User: The target is a DUF1287 domain-containing protein from unclassified Mesorhizobium, and the binder is a nanobody. Residues are numbered sequentially along each chain.

Target sequence: MRTSTTAGCPISPCSSNGGGASLAVSDDPADYQPGDLVTQMLPGNLTHIAIVSTNRSTEAPERPLVIHNIGRGAREEDTLFVFRRTGHFRFAPA

Starting nanobody, the first lead: QVQLVESGGGLVQAEGSLRLSCLVSGDIEYWNLIGWYRQAPGKQREFVARIYSRGNTYYADSVRGRFTISKDNSKKTLYLQMGSLQPEDTAVYYCRLESYDDYWGQGTQVTVSS

The predicted pose of the binder on its target:
């Protein structure tokens, strides 16, 4: 998938109940929780999806690692703030 | 091409203050995460402070309460205001722009005498 957004729900507030919500694309690392989905723009205008990890950066403990696959297999990396974020989504139990 | 140039280092007495600057030049569309690191002789480079694009700041425990990081986007300059300096703060201080290419400056020496 080359697009970074989920269908039908931009960052602005929308009425969502139950399984998921579109959240602001925050520049505050504290706004990202384990299990959140983020979309990011890689170099070359390529988009990808990452999942916020339960593990945190050793170098920057204020931010979580992400789990993603950018062509090198599934990896857990400290790239949440390295690539431009374009979307932020949270899925919670009802 | 991005270049980072630190300045403002020097010799200062313990309990003194110093302000470091880091000028970011070049073609930057994306400078969301920038900070300061330091390396004392014989030690590994360590984190000092970082600032995220919306102004959120984070500090190493050893400097929290004494150092203040800030930036001026119009001047493309990162600052580190260092107060209550101690001999243990003696190091070469580097600014770092965390981006896809991960840029580092050449460093500026801070020496704190007792």
């Amino acid at each position: 998938m080359r697009t970074s957004t989920t269908a039908g729900c931009p960052i602005s507030p929308c009425s969502s109940n139950g399984g998921g919500a579109s959240l602001a694309v925050s520049d505050d690392p504290a706004d990202y929780q384990p299990g959140d989905l983020v979309t990011q723009m890689l170099p070359g205008n390529l988009t990808h999806i990452a999942i916020v990890s339960t593990n945190r950066s050793t170098e920057a403990p204020e931010r979580p690692l992400v789990i993603h696959n950018i062509g090198r297999g599934a990896r857990e990396e400290d790239t949440l703030f390295v690539f431009r974020r374009t979307g932020h989504f949270r899925f919670a139990p009802a | 091409q991005v270049q980072l140039v630190e300045s403002g280092g020097g010799l200062v007495q313990a309990e003194g203050s110093l302000r470091l600057s880091c000028l970011v030049s070049g073609d930057i569309e994306y400078w969301n995460l920038i900070g300061w690191y330091r390396q004392a002789p014989g030690k590994q480079r360590e984190f000092v402070a970082r600032i995220y694009s919306r102004g959120n700041t984070y500090y190493a425990d050893s400097v929290r309460g004494r150092f203040t990081i800030s930036k001026d986007n119009s001047k493309k300059t990162l600052y580190l205001q260092m107060g209550s300096l101690q001999p243990e703060d003696t190091a070469v201080y580097y600014c770092r722009l965390e981006s896809y290419d991960d840029y580092w400056g050449q460093g500026t020496q801070v020496t704190v005498s007792s």

Every structure and outcome discussed here is computed: a model's judgement of the predicted interface, not a laboratory measurement, decides how each variant fares. The first variant pairs L to K at position 33, in CDR1, with Y to F at position 52, in CDR2. Is it predicted to bind the target more tightly or more loosely than the starting design?

Advisor: Far more loosely, by the prediction, so the starting design remains the current lead. There, the binder's L33 makes only slight contact with the target's R63. Its Y52 does much more, packing against P29, E62 and F81 and hydrogen-bonding to E62 and R63. The model can't place the double variant reliably, so there are no new contacts to read. One plausible factor is that K33 brings positive charge towards the target's own R63, but F52 also removes a hydroxyl, and the pair can't be separated here.

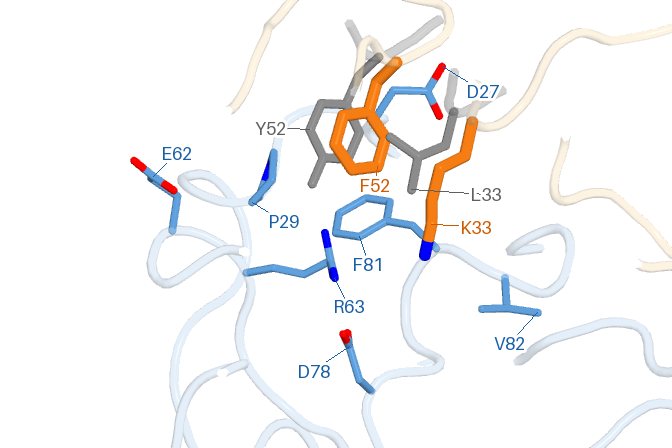
L33K and Y52F near target residues D27, P29, E62, R63, D78, F81 and V82, with the old side chains in gray, the new ones in orange and the target's residues in blue. Each close-up shows one of several predicted models, with close polar atoms joined by dashes; only those that persist from model to model count as bonds in the text.

User: Next, two neighbours in CDR3 change together: E to K at position 98 and S to W at position 99. How would you rate the pair for affinity: positive, negative or null?

Advisor: Strongly positive, as predicted, and both changes carry forward into the current lead. Before, the binder's E98 forms a salt bridge with the target's R63 but sits near E59, which is also negative. S99 only grazes V82. Afterwards, K98 rests on V82, while W99 packs against V82, F83 and R84. A large aromatic side chain probably suits this partly greasy stretch better than a small serine, though this variant alone can't divide the credit between the two changes.

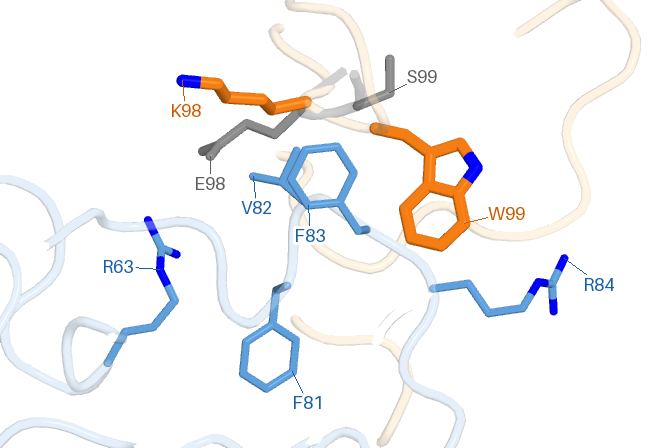
E98K and S99W beside target residues R63, F81, V82, F83 and R84.

User: Now Y to D at position 100, also in CDR3. What's the verdict: tighter, looser or the same?

Advisor: Much looser, according to the prediction, so Y100 stays. In the current lead, the Y100 side chain hydrogen-bonds to the target's backbone at M41 and R84 and packs on L42, P43 and F83. The residue also shares a backbone-to-backbone hydrogen bond with V82. D100 keeps only faint contact with P43 and F83, and nearby W99 loses its packing on V82. The likely reason is that aspartate has no aromatic ring to cover this surface.

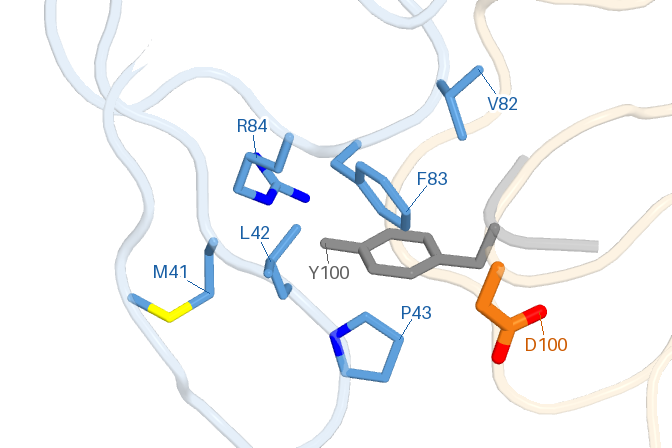
Y100D at target residues M41, L42, P43, V82, F83 and R84.

User: Turn to CDR1, with E to W at position 29. Is predicted binding lost?

Advisor: Yes, it declines sharply in the model, and E29 is kept. The contacts don't explain why. Neither E29 in the current lead nor W29 in the variant holds a steady contact with the target. What the result does show is that a tryptophan isn't helpful just anywhere near an interface.

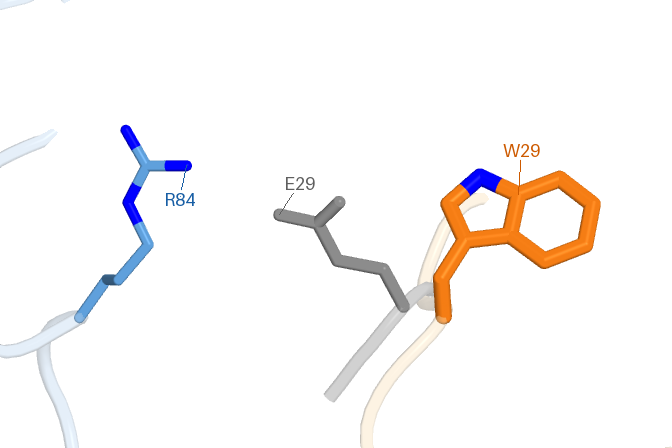
E29W, with target residue R84 shown nearby.

User: The next variant has N to Q at position 32 in CDR1 and S to A at position 53 in CDR2. In which direction does the pair push predicted binding?

Advisor: Upward, by a plain margin, so both changes join the current lead. N32 packs on the target's F81. Q32 keeps that packing and adds hydrogen bonds to D27 and R85, perhaps because its side chain is longer but still polar. At position 53, serine and alanine both pack on D27, so the contacts show little difference there. Q32 has the clearer explanation, but the two changes arrive together and the gain can't be assigned to either.

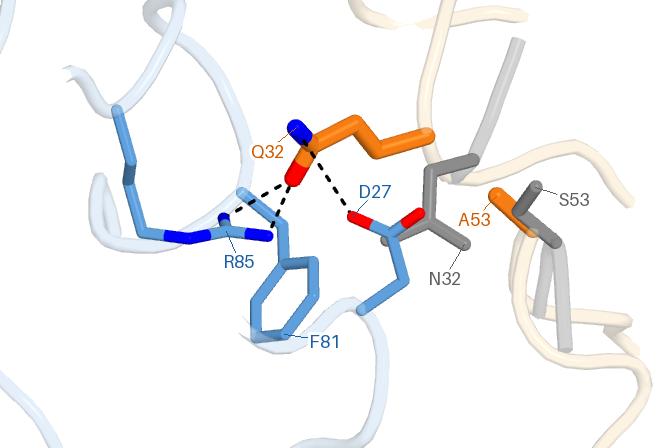
N32Q and S53A near target residues D27, F81 and R85.

User: I'm curious about R to K at position 96 combined with Y to Q at position 100, both in CDR3. Is the target predicted to be held more firmly than by the current lead?

Advisor: No, far less firmly, and neither change is adopted. R96 forms a salt bridge with the target's E59, whereas K96 hardly reaches it. Q100 still packs on P43 and F83, but it gives up contact with M41 and L42 as well as the hydrogen bonds Y100 made to M41, V82 and R84. W99 also loses its packing on F83 and R84. Glutamine is polar but not aromatic, which may be why it can't replace tyrosine, though the change at 96 may share the blame.

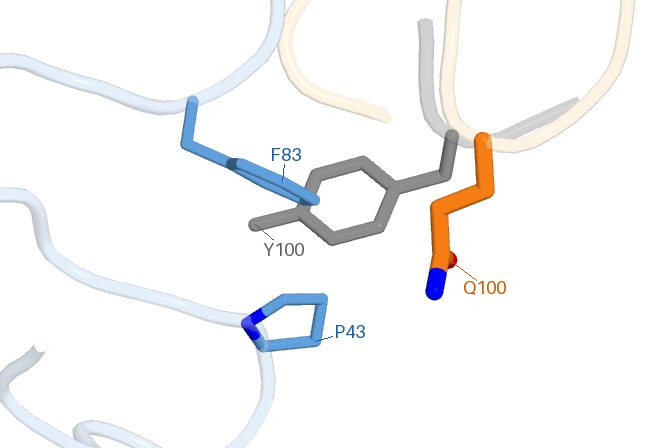
Y100Q at target residues P43 and F83, with the old binder laid onto the new pose.

User: Consider Q to Y at position 32 with Y to K at position 58, in CDR2. Does the model expect this variant to bind more tightly or more loosely?

Advisor: Much more loosely, so the current lead is unchanged. Q32 hydrogen-bonds to the target's D27 and R85 and packs on F81. Y32 gives all of that up and packs on F83 and R84 instead. Y58 and K58 both pack on E62, so the listed contacts point to no clear fault at 58. The lost polar contacts at 32 offer a reasonable explanation, but K58 can't be cleared while the two are paired.

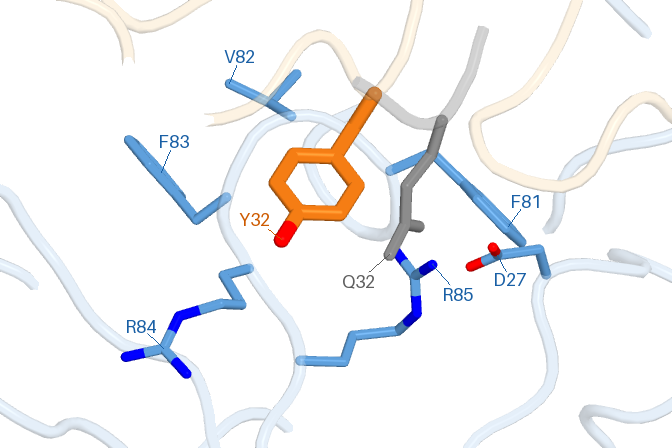
Q32Y near target residues D27, F81, V82, F83, R84 and R85.

User: Another pair: Y to N at position 52 and R to K at position 96. Positive, negative or null for affinity?

Advisor: Strongly negative, on the model's reckoning, and neither change is kept. Y52 packs on P29, E62 and F81 and hydrogen-bonds to E62 and R63. N52 is left with a slight touch on P29. K96, by contrast, keeps the salt bridge to E59 in this pose. That makes the loss at 52 the more visible problem, probably because asparagine is too small to replace tyrosine's contacts, although the pairing leaves some doubt.

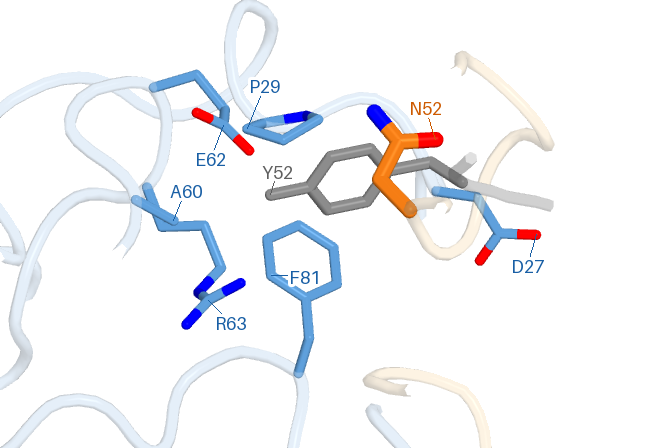
Y52N near target residues D27, P29, A60, E62, R63 and F81.

User: Y to D at position 100 returns, now on a lead that carries Q32 and A53. What's the verdict this time?

Advisor: Much looser again, by the prediction, and Y100 remains. As before, D100 barely meets P43 and F83, in place of tyrosine's packing on M41, L42, P43 and F83 and its hydrogen bonds to M41, V82 and R84. Q32 gains a hydrogen bond to the backbone of F83, but N56 loses its hydrogen bond to D28 and W99 its packing on V82. The changes added to the lead since the first test don't rescue aspartate here, which fits the idea that this site needs an aromatic ring.

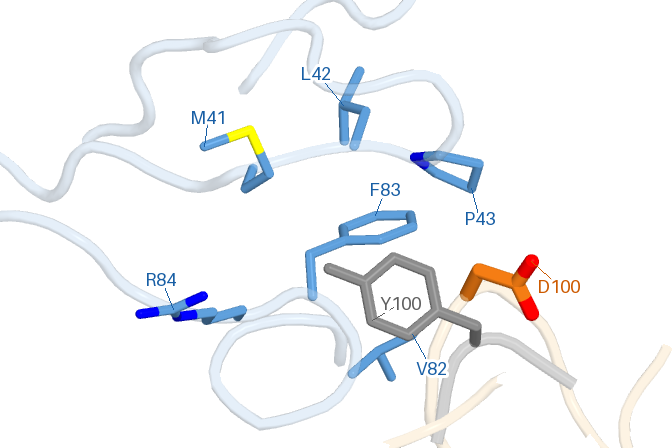
Y100D in the updated lead, at target residues M41, L42, P43, V82, F83 and R84.

User: Now Y to F at position 52, this time by itself. Is predicted binding lost?

Advisor: Yes, by a large margin, so Y52 is retained. Phenylalanine keeps the ring but not the hydroxyl. F52 packs on D27 and F81, without the contacts Y52 makes to P29, E62 and R63. The whole binder also shifts in the predicted pose, and Q32 trades its contacts with F81 and R85 for packing on V82, F83 and R84. The missing hydroxyl probably matters, since it's the only chemical difference between the two side chains.

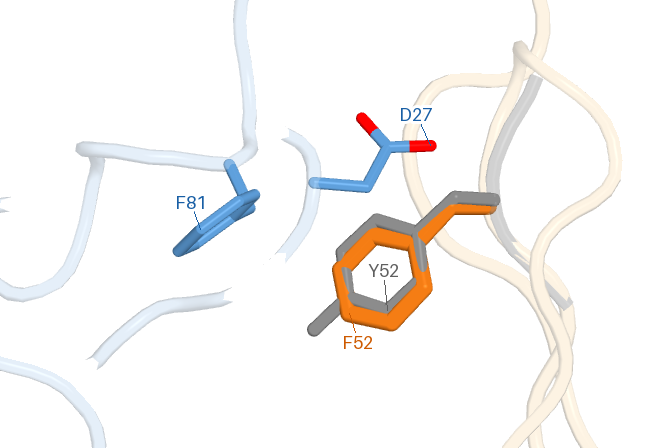
Y52F near target residues D27 and F81, with the old binder laid onto the new pose.

User: Next come Q to L at position 32 and N to D at position 56, in CDR2. Which way does predicted binding move?

Advisor: Sharply downward, and the current lead stands. L32 has no steady contact with the target, whereas Q32 reaches D27, F81 and R85. At 56, asparagine hydrogen-bonds to the target's D28, but aspartate sets one negative charge beside another. Either change could plausibly hurt: one removes polarity, the other adds repulsion. The variant doesn't say which weighs more.

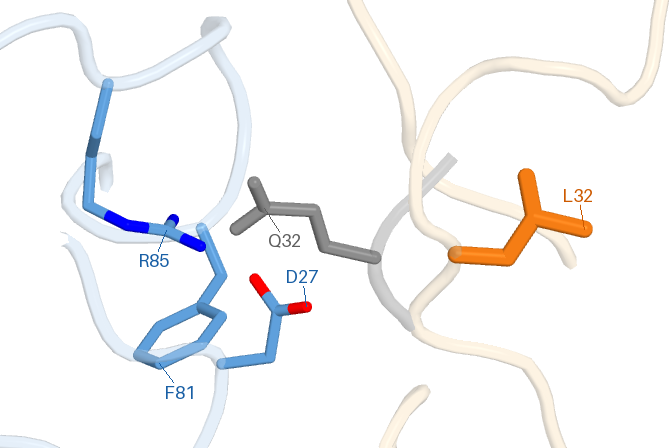
Q32L near target residues D27, F81 and R85.

User: What about R to S at position 54, in CDR2? Does the model expect the target to be held more firmly?

Advisor: Yes, plainly more firmly, and S54 enters the current lead. This is a surprising one. R54 packs on the target's D27 and D28 and forms salt bridges with D28 and D31. S54 gives up those salt bridges, keeps the packing on D27 and D28, and hydrogen-bonds to the backbone of D27. The contacts alone don't explain why that exchange is favorable, but they do warn against assuming that more salt bridges always mean a better design.

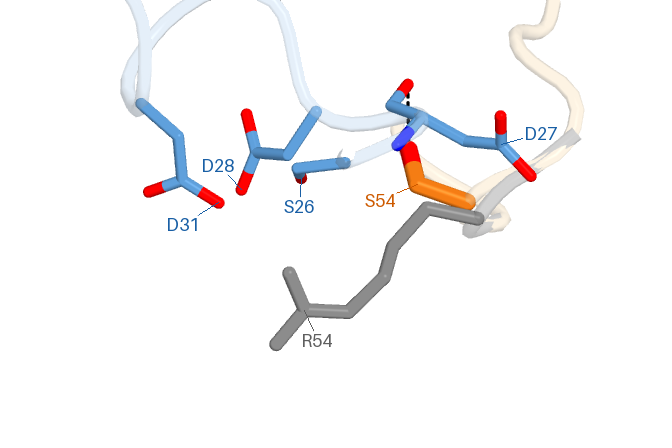
R54S beside target residues S26, D27, D28 and D31.

User: Position 98 comes up again, with K to E restoring the original residue while W99 stays. Is this variant predicted to bind more tightly or more loosely than the current lead?

Advisor: Neither; it's predicted to bind about as well, so the current lead keeps K98. Lysine and glutamate both pack on the target's V82. With W99 in place, the charge at 98 seems to matter little, presumably because the contact that counts is with an uncharged residue.

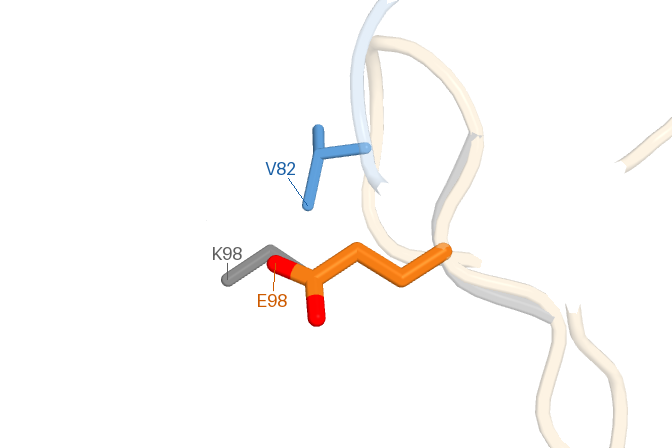
K98E beside target residue V82.

User: Then L to R at position 33 with A to F at position 53. How does that pair rate?

Advisor: Negative, most likely, by a plain margin, and neither change is carried forward. L33 barely reaches the target's R63. R33 gains a good deal on paper: packing on R63, F81 and V82, plus a salt bridge and a backbone hydrogen bond to D78. It also places positive charge near R63, a possible cost. F53 packs on D27, as A53 does, with no added partner for its ring. The pair leaves the blame unassigned.

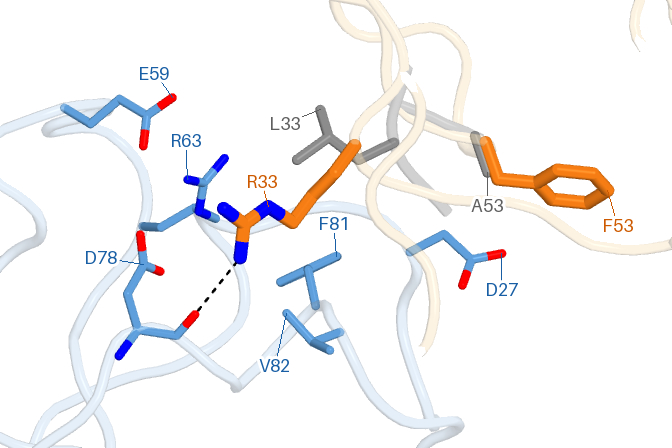
L33R and A53F near target residues D27, E59, R63, D78, F81 and V82.

User: Back to position 52, with Y to H. Tighter, looser or the same?

Advisor: Much looser, the model predicts, so Y52 stays. H52 is informative because it keeps hydrogen bonds to the target's E62 and R63 and packs on both. What it loses is the packing on P29 and F81. Elsewhere, Y30 and S54 lose their hydrogen bonds to D27. Polar contact alone therefore doesn't seem to be enough at 52; tyrosine's larger aromatic surface probably matters too.

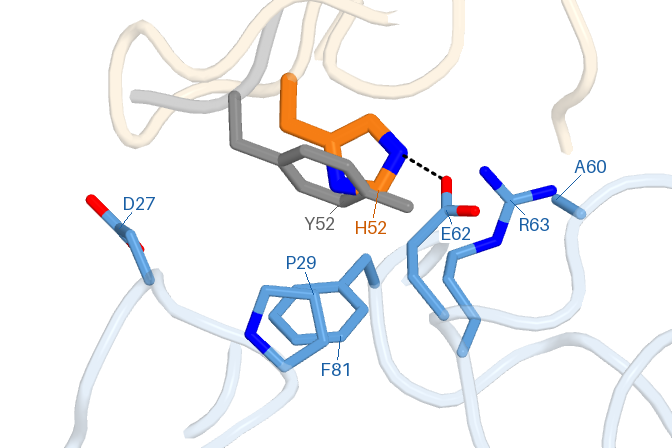
Y52H near target residues D27, P29, A60, E62, R63 and F81.

User: And Y to S at the same position? Is predicted binding lost?

Advisor: Yes, it falls severely, and Y52 is kept once more. The model finds no dependable placement for this variant, so its contacts can't be compared. Serine has a hydroxyl but no ring, so losing tyrosine's broad contact with P29, E62 and F81 is a likely cause.

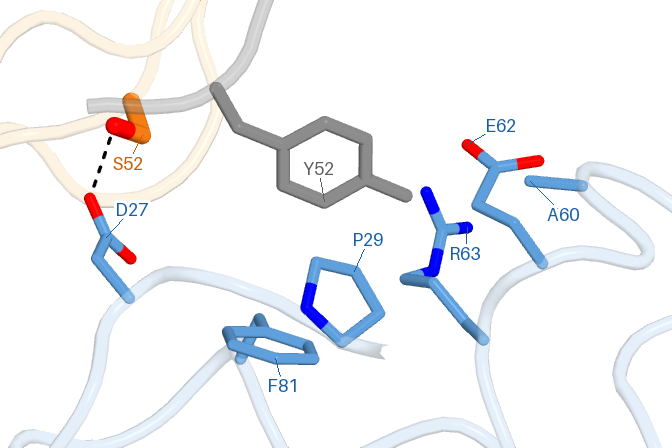
Y52S near target residues D27, P29, A60, E62, R63 and F81.

User: Which design stands best overall, and how does it differ from the start?

Advisor: The best is the current lead, which carries N32Q, S53A, R54S, E98K and S99W. It's predicted to be far better than the starting nanobody, with a confidently modelled interface. Whether it binds in reality is unknown.

Best design: QVQLVESGGGLVQAEGSLRLSCLVSGDIEYWQLIGWYRQAPGKQREFVARIYASGNTYYADSVRGRFTISKDNSKKTLYLQMGSLQPEDTAVYYCRLKWYDDYWGQGTQVTVSS

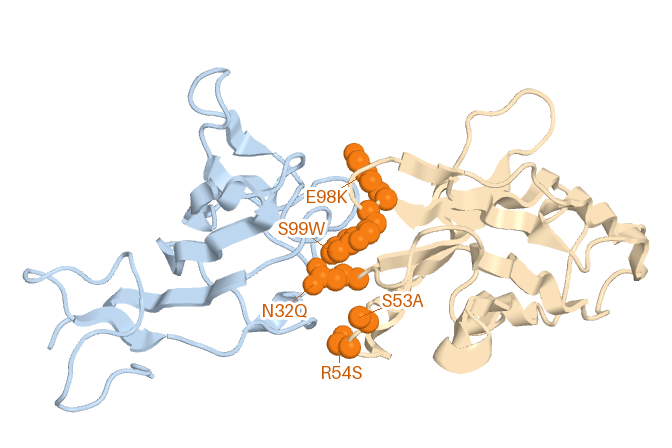
The whole final complex, with the target in pale blue, the binder in pale orange and the side chains that differ from the start as orange spheres.

User: So what does this target want from a binder?

Advisor: The predictions favor two tyrosines above all. Y100 covers M41, L42, P43 and F83 and hydrogen-bonds to the backbone; aspartate fails there twice, and glutamine fails in a pair. Y52 needs both its ring and its hydroxyl, since phenylalanine, histidine and serine each fail alone, and asparagine fails in a pair.

Beside them, position 99 appears to favor a broad aromatic such as tryptophan over V82, F83 and R84. Its gain came together with E98K, but lysine and glutamate later score alike at 98, which hints that tryptophan did more of the work. Position 32 seems to want a polar side chain long enough to reach D27 and R85 while touching F81. Glutamine does this, while tyrosine and leucine appear only in losing pairs.

Near the acidic D27 and D28, small or polar residues look best: A53, S54 and N56. Serine's advantage over arginine at 54 is tested alone; the case for alanine at 53 is less certain. R50 and R96 supply positive charge for E62 and E59. R50 is never varied, and lysine at 96 appears only in losing pairs, so keeping both arginines is the cautious choice.

As for what to avoid, the predictions disfavor trimming either key tyrosine and placing tryptophan at 29. More tentatively, they caution against negative charge at 56 beside D28 and positive charge at 33 near R63, since those changes were tested only in pairs.